Fitting a nanobody to a putative dehydratase

A phenylalanine on one of the target's helices offers its ring to two of the starting nanobody's binding loops at once. Around it lie a second helix and the loop at the target's N-terminus, which mix greasy patches with charged side chains. The target is a putative pterin-4-alpha-carbinolamine dehydratase from Cystobacterineae, possibly just one domain of the protein. Every structure and binding change here is a computational prediction, not an observation.

Target sequence: MAYDRTLLTPQELQSFLAAHPQWRHEGEMLRRTYEAPSFLAGIEFVRRLAQVAEAHDHHPDIDIRWRKVSLALSTHDAGGITFRDPKLAAEADRLFAEVGSSEGPKGA

Starting nanobody: QVQLVESGGALVQPGGSLRLSCAASGFTDPPDFLRWYRQAPGKEREWVAGMLIDIGLPSYEDSVKGRFTISRDDARNTVYLQMNSLKPEDTAVYYCNVYSRRKYWGQGTQVTVSS

Predicted complex (target, then binder):
């Protein structure tokens, strides 16, 4: 079944960016880089994110460089940002907070 | 099966208020977003306000910002558009648009702002 391809209005996009200042709108994508407390925490974050992406049938670009996980989100067949992108972005933020919460930094 | 029913449209004087409702039934999944659109005679349908449901984030077209407020009542599966300080240029048929696996539209409710 085809999913919605309606782009966010400029106002919808600006509302998201104002509420989520760690995300950037760059190259018609929403982008964020997370720095995990360890490589394994970063991998666990990605594992959890992958399950959500599969459930929503909407997948981010993921780049992992040691403890840094960079996400880029767009709806390619719509040619831009749809509601699916901030939905997944917000869930990624929640999942990352959970991974950091359960791991904690060393030396605390 | 899935139905969206708008209500609350009326004739009001400039400066008046109305609350539009969009009642949803027959949905099996929670909606991902809801938007209000309006269409004045001889004009194209335009976006007015919306909410990304999962994150609870409202947004408004510039000309209604500060005057209109979108809200929801999950228990009644209803979304509202509170319209204050109404102006003649707000005269239009107002439609709710919901996405839940596919797009759904209501039949529209007429708002007329005139003395």
């Amino acid at each position: 079944m085809a999913y919605d391809r309606t782009l966010l209005t400029p106002q919808e996009l600006q509302s998201f960016l104002a509420a989520h200042p760690q995300w950037r709108h760059e190259g018609e994508m929403l982008r964020r880089t997370y720095e995990a407390p360890s490589f394994l925490a970063g991998i666990e974050f990605v594992r959890r994110l992958a399950q959500v992406a599969e459930a929503h049938d909407h997948h981010p670009d993921i780049d992992i460089r040691w403890r840094k996980v960079s996400l880029a989100l767009s709806t390619h067949d719509a040619g831009g940002i749809t509601f699916r992108d901030p939905k997944l972005a917000a869930e990624a933020d929640r999942l990352f907070a959970e991974v950091g919460s359960s791991e904690g930094p060393k030396g605390a | 099966q899935v139905q969206l029913v708008e209500s609350g449209g009326a004739l009001v004087q400039p400066g008046g208020s109305l609350r539009l409702s969009c009642a949803a039934s027959g949905f099996t999944d929670p909606p991902d977003f809801l938007r209000w659109y309006r269409q004045a005679p001889g004009k194209e349908r335009e976006w007015v306000a919306g909410m990304l449901i999962d994150i609870g984030l409202p947004s408004y077209e510039d000309s209604v910002k500060g005057r209109f407020t979108i809200s929801r009542d999950d228990a009644r599966n209803t979304v509202y558009l509170q319209m204050n300080s109404l102006k003649p240029e707000d005269t239009a048929v107002y439609y709710c648009n919901v996405y839940s696996r596919r797009k759904y539209w209501g039949q529209g409710t007429q708002v007329t702002v005139s003395s």

Residues are numbered sequentially along each chain, not by an antibody scheme. That phenylalanine is the target's F83. Mutations are always in the binder, and each candidate is compared with the parent sequence, the best design so far.

Would F33→L with K103→E be expected to raise or lower binding? In CDR1, F33 rests against the target's D4 and F83, while K103 in CDR3 forms a salt bridge with D4 and a hydrogen bond to T6. Raise it, most likely, and both mutations enter the parent sequence. L33 keeps F83, E103 only grazes the target's Y3, and the binder's I55 picks up P86. Losing a salt bridge hardly explains a gain, and neither mutation can be credited alone.

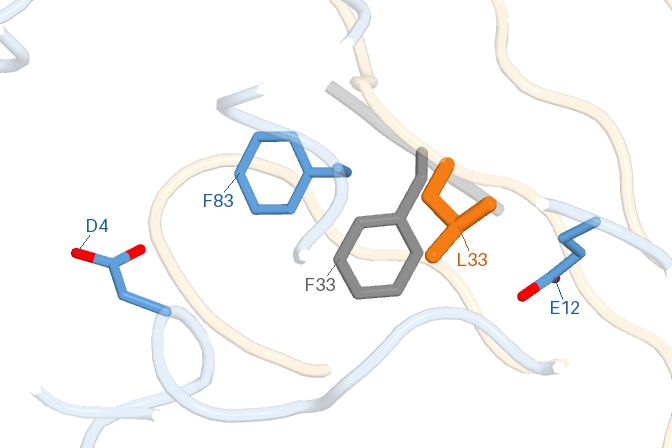
F33→L near the target's D4, E12 and F83, with the old side chain gray, the new one orange and target residues blue. These views use one predicted model apiece and draw its polar contacts as dashes; some don't hold up in repeat predictions, and the text doesn't count them.

Would L57→I be a step backward? This CDR2 leucine leans on the target's A19. No, the prediction is more like standing still, so L57 stays. Isoleucine touches both A19 and S15, suggesting that either branched hydrocarbon can cover these small helix residues.

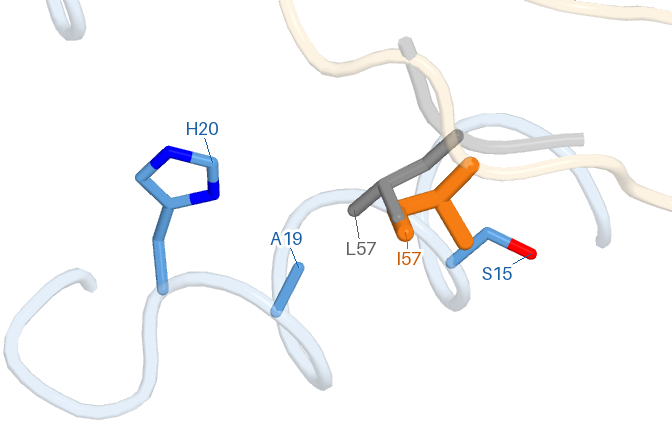
L57→I beside the target's S15, A19 and H20.

Is I55→L predicted to make the binder stick better? Also in CDR2, I55 sits against the target's F16 and P86. Yes, modelled binding improves, and L55 joins the parent sequence. Leucine keeps both contacts and reaches A90. It branches farther from the backbone than isoleucine, which may suit this nonpolar patch spanning the two helices.

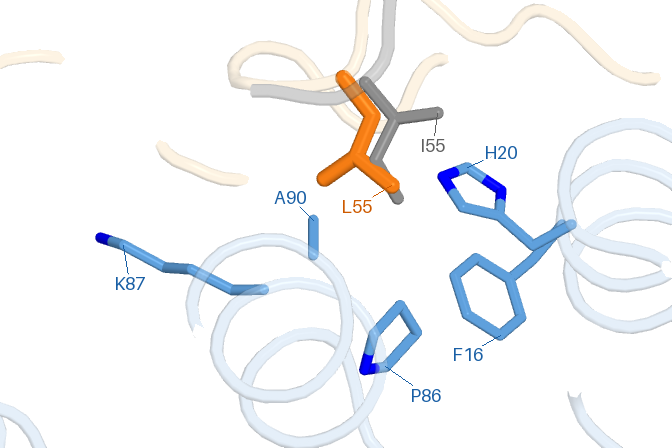
I55→L among the target's F16, P86 and A90.

Does L55→T with Y99→H give the target a stronger predicted partner? L55 covers the target's F16, P86 and A90, while Y99 in CDR3 touches D4 and F83 and hydrogen bonds to the D4 backbone. No, the model predicts an equivalent one, and neither is kept. H99 hydrogen bonds to D4 and adds T6, whereas T55 trades P86 and A90 for H20. The binder's R101 gains a backbone hydrogen bond with D4, but its D54 loses a salt bridge to K87. Gains and losses may be cancelling.

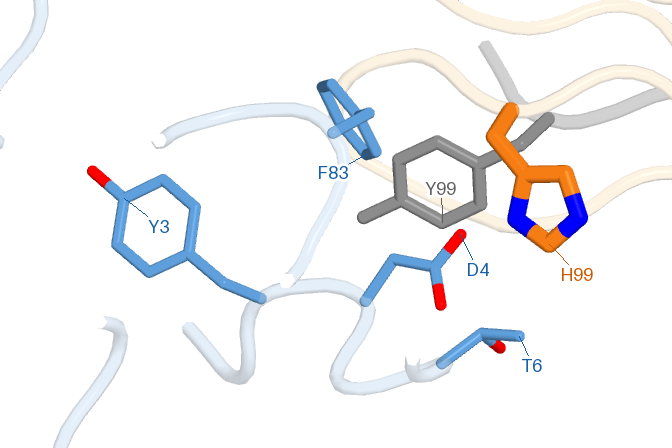
Y99→H near the target's D4, T6 and F83.

Is L55→Q, at that same F16, P86 and A90 patch, predicted to raise or lower binding? Neither; it is expected to leave binding unchanged, and leucine remains. Glutamine holds on to F16 alone. The position evidently tolerates a polar side chain, and the contacts do not explain why the reduced coverage costs so little.

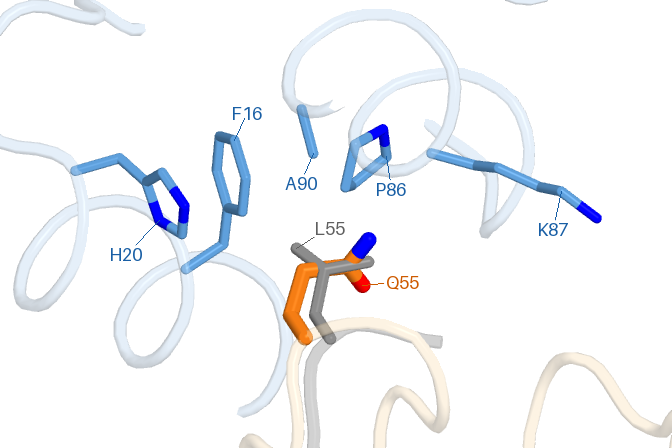
L55→Q with the target's F16, P86 and A90.

Is S59→Y with R102→F a step backward? S59 in CDR2 nestles against the target's Q11 and E12, and R102 in CDR3 touches Y3. Yes, predicted binding worsens sharply, and the pair is dropped. The model cannot place this complex reliably, so there are no new contacts to read. A ring replacing a small serine could crowd the helix, but either mutation might be responsible.

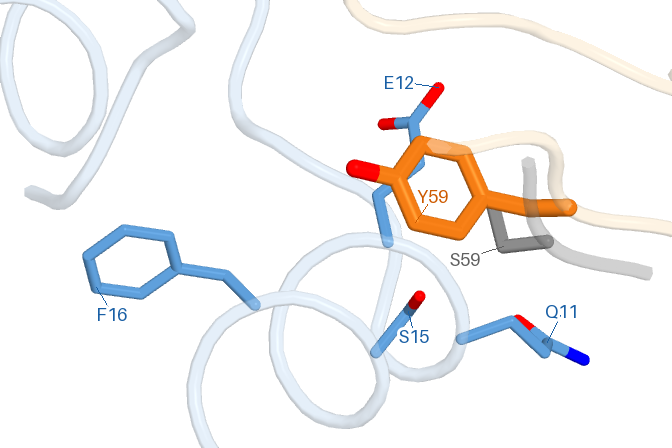
S59→Y by the target's Q11, E12, S15 and F16.

Does R35→K tighten the binder's modelled hold? R35 in CDR1 forms a salt bridge with the target's E12 and a hydrogen bond to the backbone of L7. No, it makes predicted binding far worse, so arginine stays. Lysine preserves the salt bridge but loses the backbone bond. Charge alone seems insufficient: arginine's broad guanidinium group can serve both partners, while lysine's single amine apparently cannot.

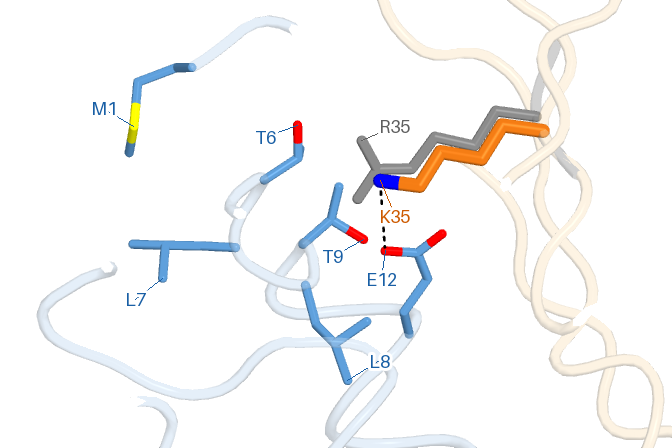
R35→K near the target's L7 and E12.

Are Y99→V and R102→P expected to make a stronger partner? The tyrosine engages the target's D4 and F83, and the arginine lies against Y3. No, an equivalent one by prediction, and the parent sequence stands. V99 touches T6 and F83 without the hydrogen bond, and P102 makes no lasting contact. The binder's R101 takes over at Y3, which may cushion the loss.

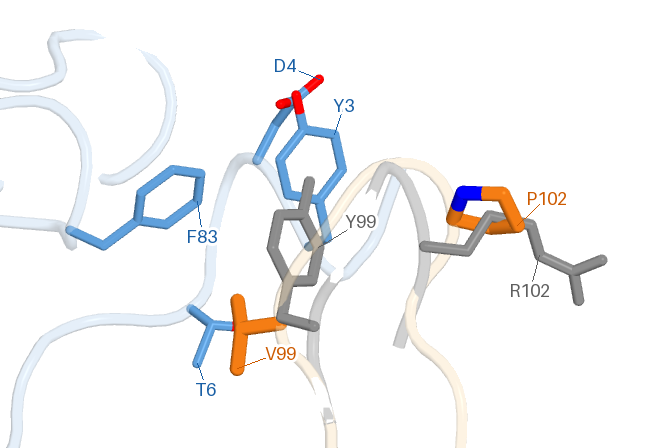
Y99→V and R102→P near the target's Y3, D4, T6 and F83.

Which way would D54→E with P58→L move predicted binding? In CDR2, D54 pairs with the target's K87, and P58 makes a backbone-mediated hydrogen bond to S15. Neither way, most likely, and both are set aside. The longer E54 loses K87 and ends up near the target's like-charged E91. L58 retains the S15 bond, and the binder's S59 gains one to the Q11 backbone, perhaps compensating.

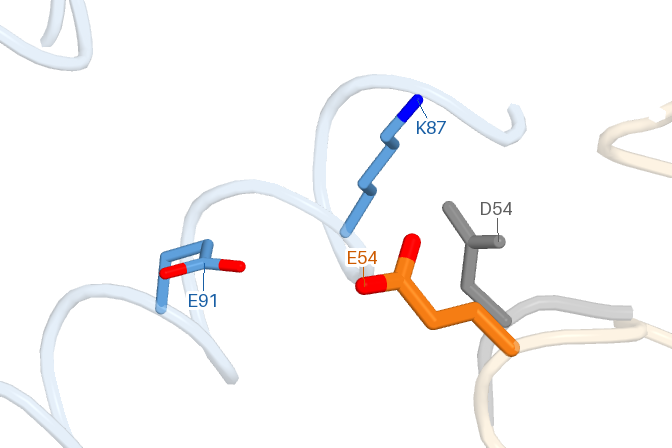
D54→E beside the target's K87 and E91.

Would Y99→F with R102→Y set the binder back? Y99 again starts on the target's D4 and F83, and R102 on Y3. No, computed binding holds level, and the parent sequence is unchanged. F99 lacks the hydroxyl and its hydrogen bond, and touches D4 and T6, while Y102 shifts to M1 and A2. The target's N-terminal loop seems to accommodate several arrangements about equally.

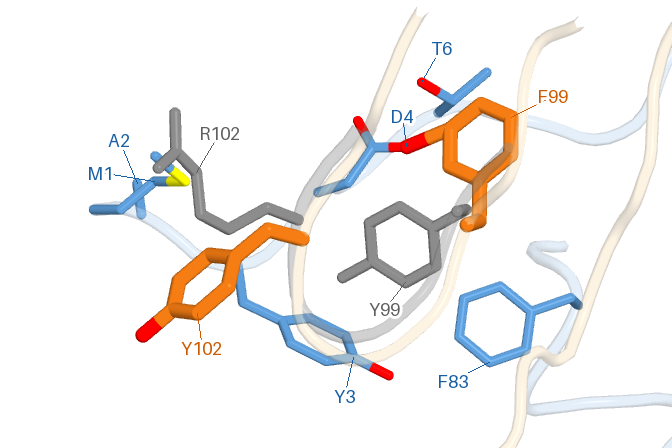
Y99→F and R102→Y near the target's M1, A2, D4 and T6.

Does Y99→H by itself improve the computed grip? It replaces the ring that touches the target's F83 and bonds to the D4 backbone. Yes, binding is predicted to improve, and H99 enters the parent sequence. Histidine hydrogen bonds to D4 and contacts T6 and F83, while the binder's R101 reaches M1 and pairs backbone to backbone with D4. A compact polar ring may let the loops settle closer, even though the binder's E103 now sits near the like-charged D4. In hindsight, L55→T probably masked this benefit.

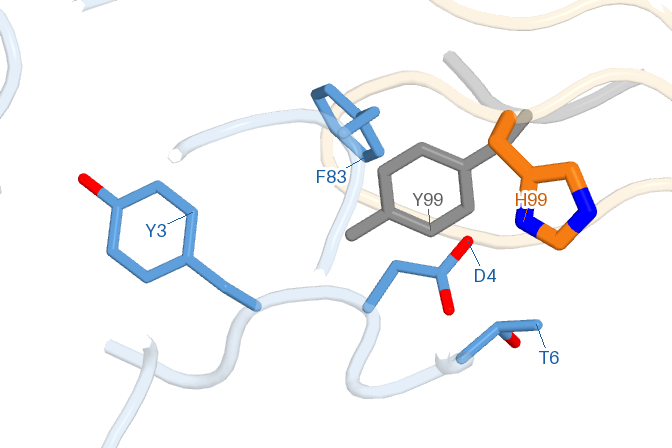
Y99→H with the target's Y3, D4, T6 and F83.

Is D54→F, replacing the salt bridge to the target's K87, predicted to yield a stronger partner? No, a comparable one in the model, so D54 stays. The ring lies on P86 and K87, and the binder's L55 and L57 add contacts with H20 and S15. Nonpolar packing plausibly substitutes for the charge pair.

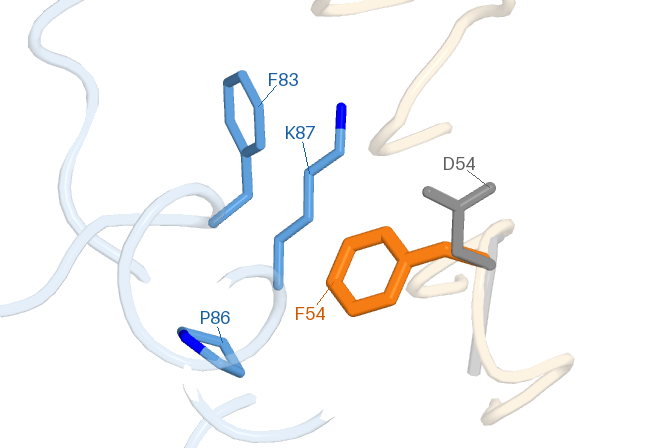
D54→F near the target's F83, P86 and K87.

Would D32→Q with S59→Y be expected to raise or lower binding? D32 in CDR1 touches the target's F83 and forms a salt bridge with K87, while S59 sits against Q11 and E12. The pair is predicted to lower it, and by a lot, so neither is kept. Q32 retains F83 and hydrogen bonds to K87, but Y59 moves over to S15 and F16. The binder's framework residue W47 loses its T9 contact and E12 hydrogen bond, and H99 leaves F83. Suspicion falls on the tyrosine, common to both heavy losses from paired mutations, though it is not isolated.

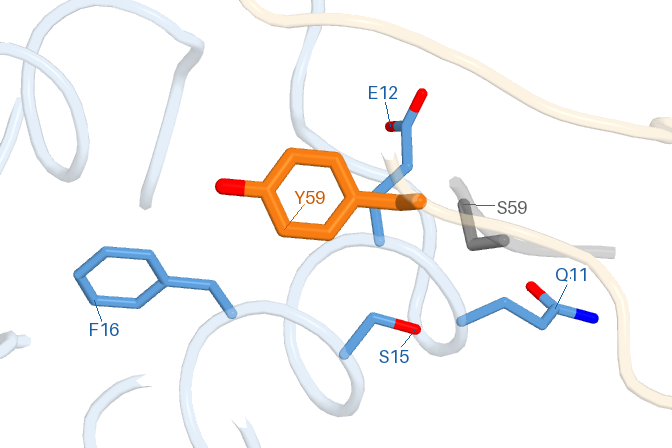
S59→Y against the target's Q11, E12, S15 and F16.

Is S59→D, a smaller change to the serine facing the target's Q11 and E12, a step backward? Yes, modelled binding falls steeply, and serine stays. Aspartate keeps those contacts and hydrogen bonds to S15, but the binder's P58 loses its S15 bond and D54 its K87 bridge. Extra bulk may displace CDR2, and a negative charge beside E12 could add to the trouble.

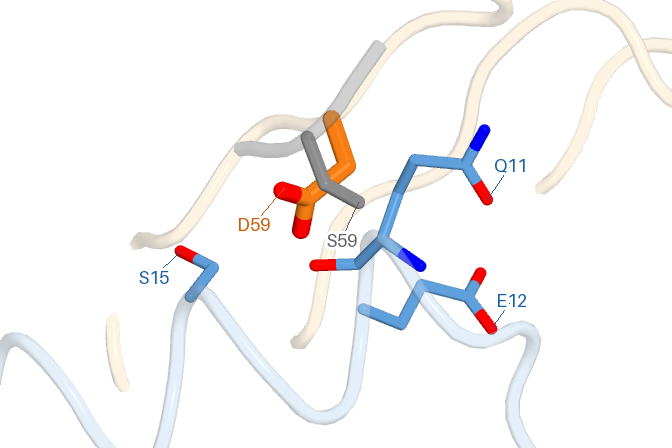
S59→D beside the target's Q11, E12 and S15.

Is S100→I expected to help the binder stick? This CDR3 serine only brushes the target's D4 and F83. No, predicted binding gets worse, and the mutation is discarded. Isoleucine merely grazes F83, so its bulk buys no real packing. The contacts say little more, though a branched side chain might disturb the loop's shape.

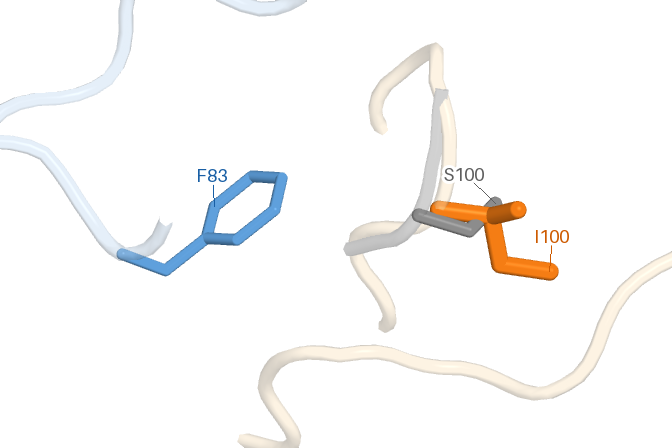
S100→I near the target's F83.

Does the uncharged S59→N make a stronger modelled partner than serine does at the target's Q11 and E12? No, a much weaker one is predicted, and S59 remains. Asparagine touches Q11, E12 and S15, so lost contact is no explanation, and neither is charge. Every replacement tried here is larger than serine, which points to limited room against the helix.

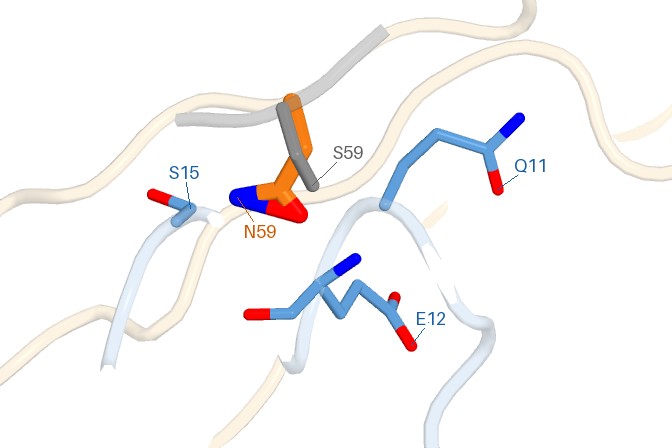
S59→N beside the target's Q11, E12 and S15.

Is R102→T expected to raise or lower binding? In the current parent sequence, R102 just skims the target's D4. Neither; predicted binding is about the same, and arginine is retained. Threonine skims D4 too, suggesting that this side chain contributes little.

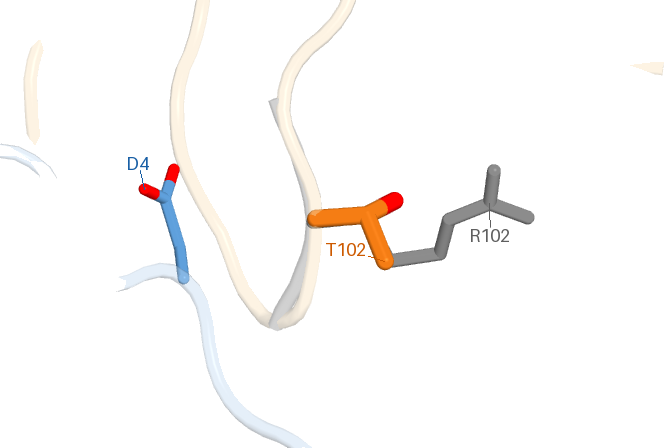
R102→T near the target's D4.

Would D32→N cost the binder ground? The aspartate rests on the target's F83 and pairs with K87. No, predicted binding stands still, and D32 stays. Asparagine keeps F83 and hydrogen bonds to K87, so a neutral polar partner seems sufficient. This also adds to the suspicion that Y59, more than Q32, hurt the earlier pair.

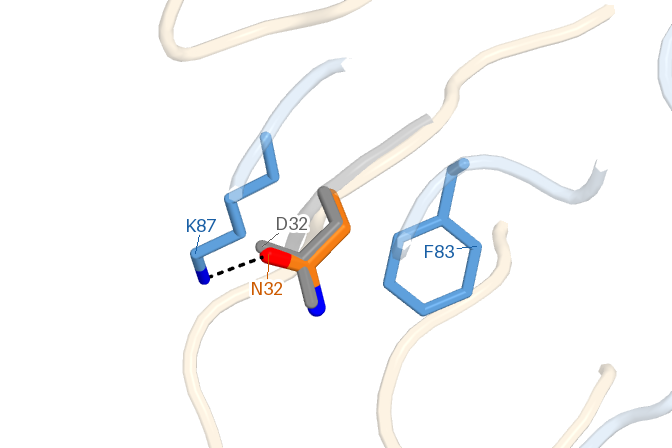
D32→N with the target's F83 and K87.

Does D29→S strengthen predicted binding? This CDR1 aspartate has no consistent contact with the target. No, computed binding stays roughly where it is, and the mutation is not adopted. Serine likewise stays clear of the target, and the binder's R102 replaces R101 at M1 to no apparent effect.

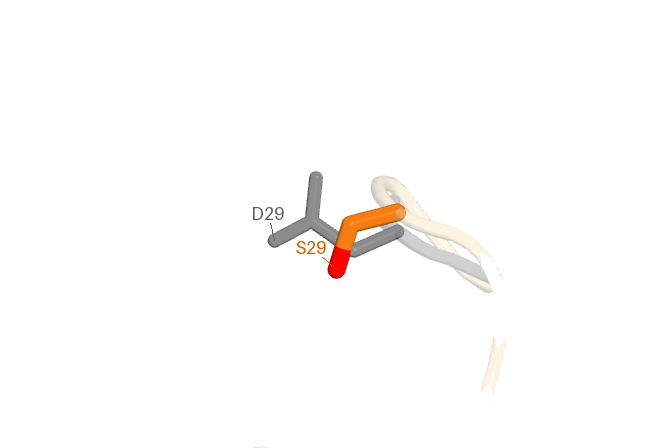
D29→S, with no target residue close enough to be drawn.

The best design overall carries F33→L, I55→L, Y99→H and K103→E. It is predicted to bind far better than the starting nanobody, and its interface is modelled with confidence.

Final nanobody: QVQLVESGGALVQPGGSLRLSCAASGFTDPPDLLRWYRQAPGKEREWVAGMLIDLGLPSYEDSVKGRFTISRDDARNTVYLQMNSLKPEDTAVYYCNVHSRREYWGQGTQVTVSS

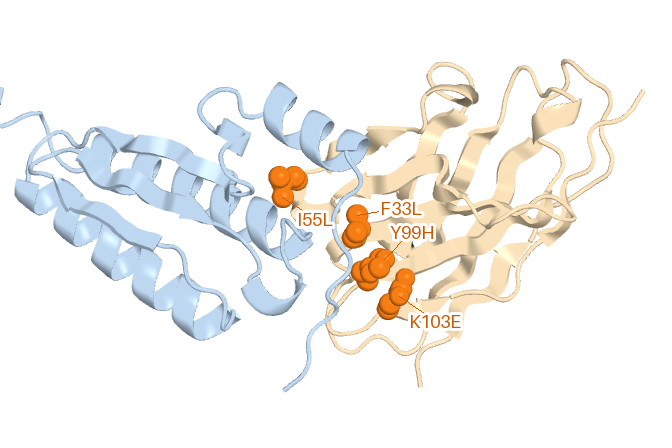
The final complex, with the target pale blue, the binder pale orange and side chains that differ from the start as orange spheres.

The predictions favor a binder that covers the target's nonpolar patches and fits closely around E12. Binder residues D32, L33, L52 and H99 surround F83, while L55 spans F16, P86 and A90, and L57 covers F16 and A19. Leucine is favored over isoleucine at 55, and histidine is the preferred side chain at 99, where it bonds to D4 alongside the backbone of R101. Near E12, the model wants arginine at 35, reaching the L7 backbone as well, and a small serine at 59, with W47 lying across T9, Q11 and E12.

There is more freedom at binder positions 29 and 102, and the salt bridges from 32 and 54 to the target's K87 each appear replaceable. E103 arrives only with L33 and sits near the like-charged D4, so its own value is unknown. The changes to avoid, by these predictions, are lysine at 35, a larger side chain at 59 and isoleucine at 100.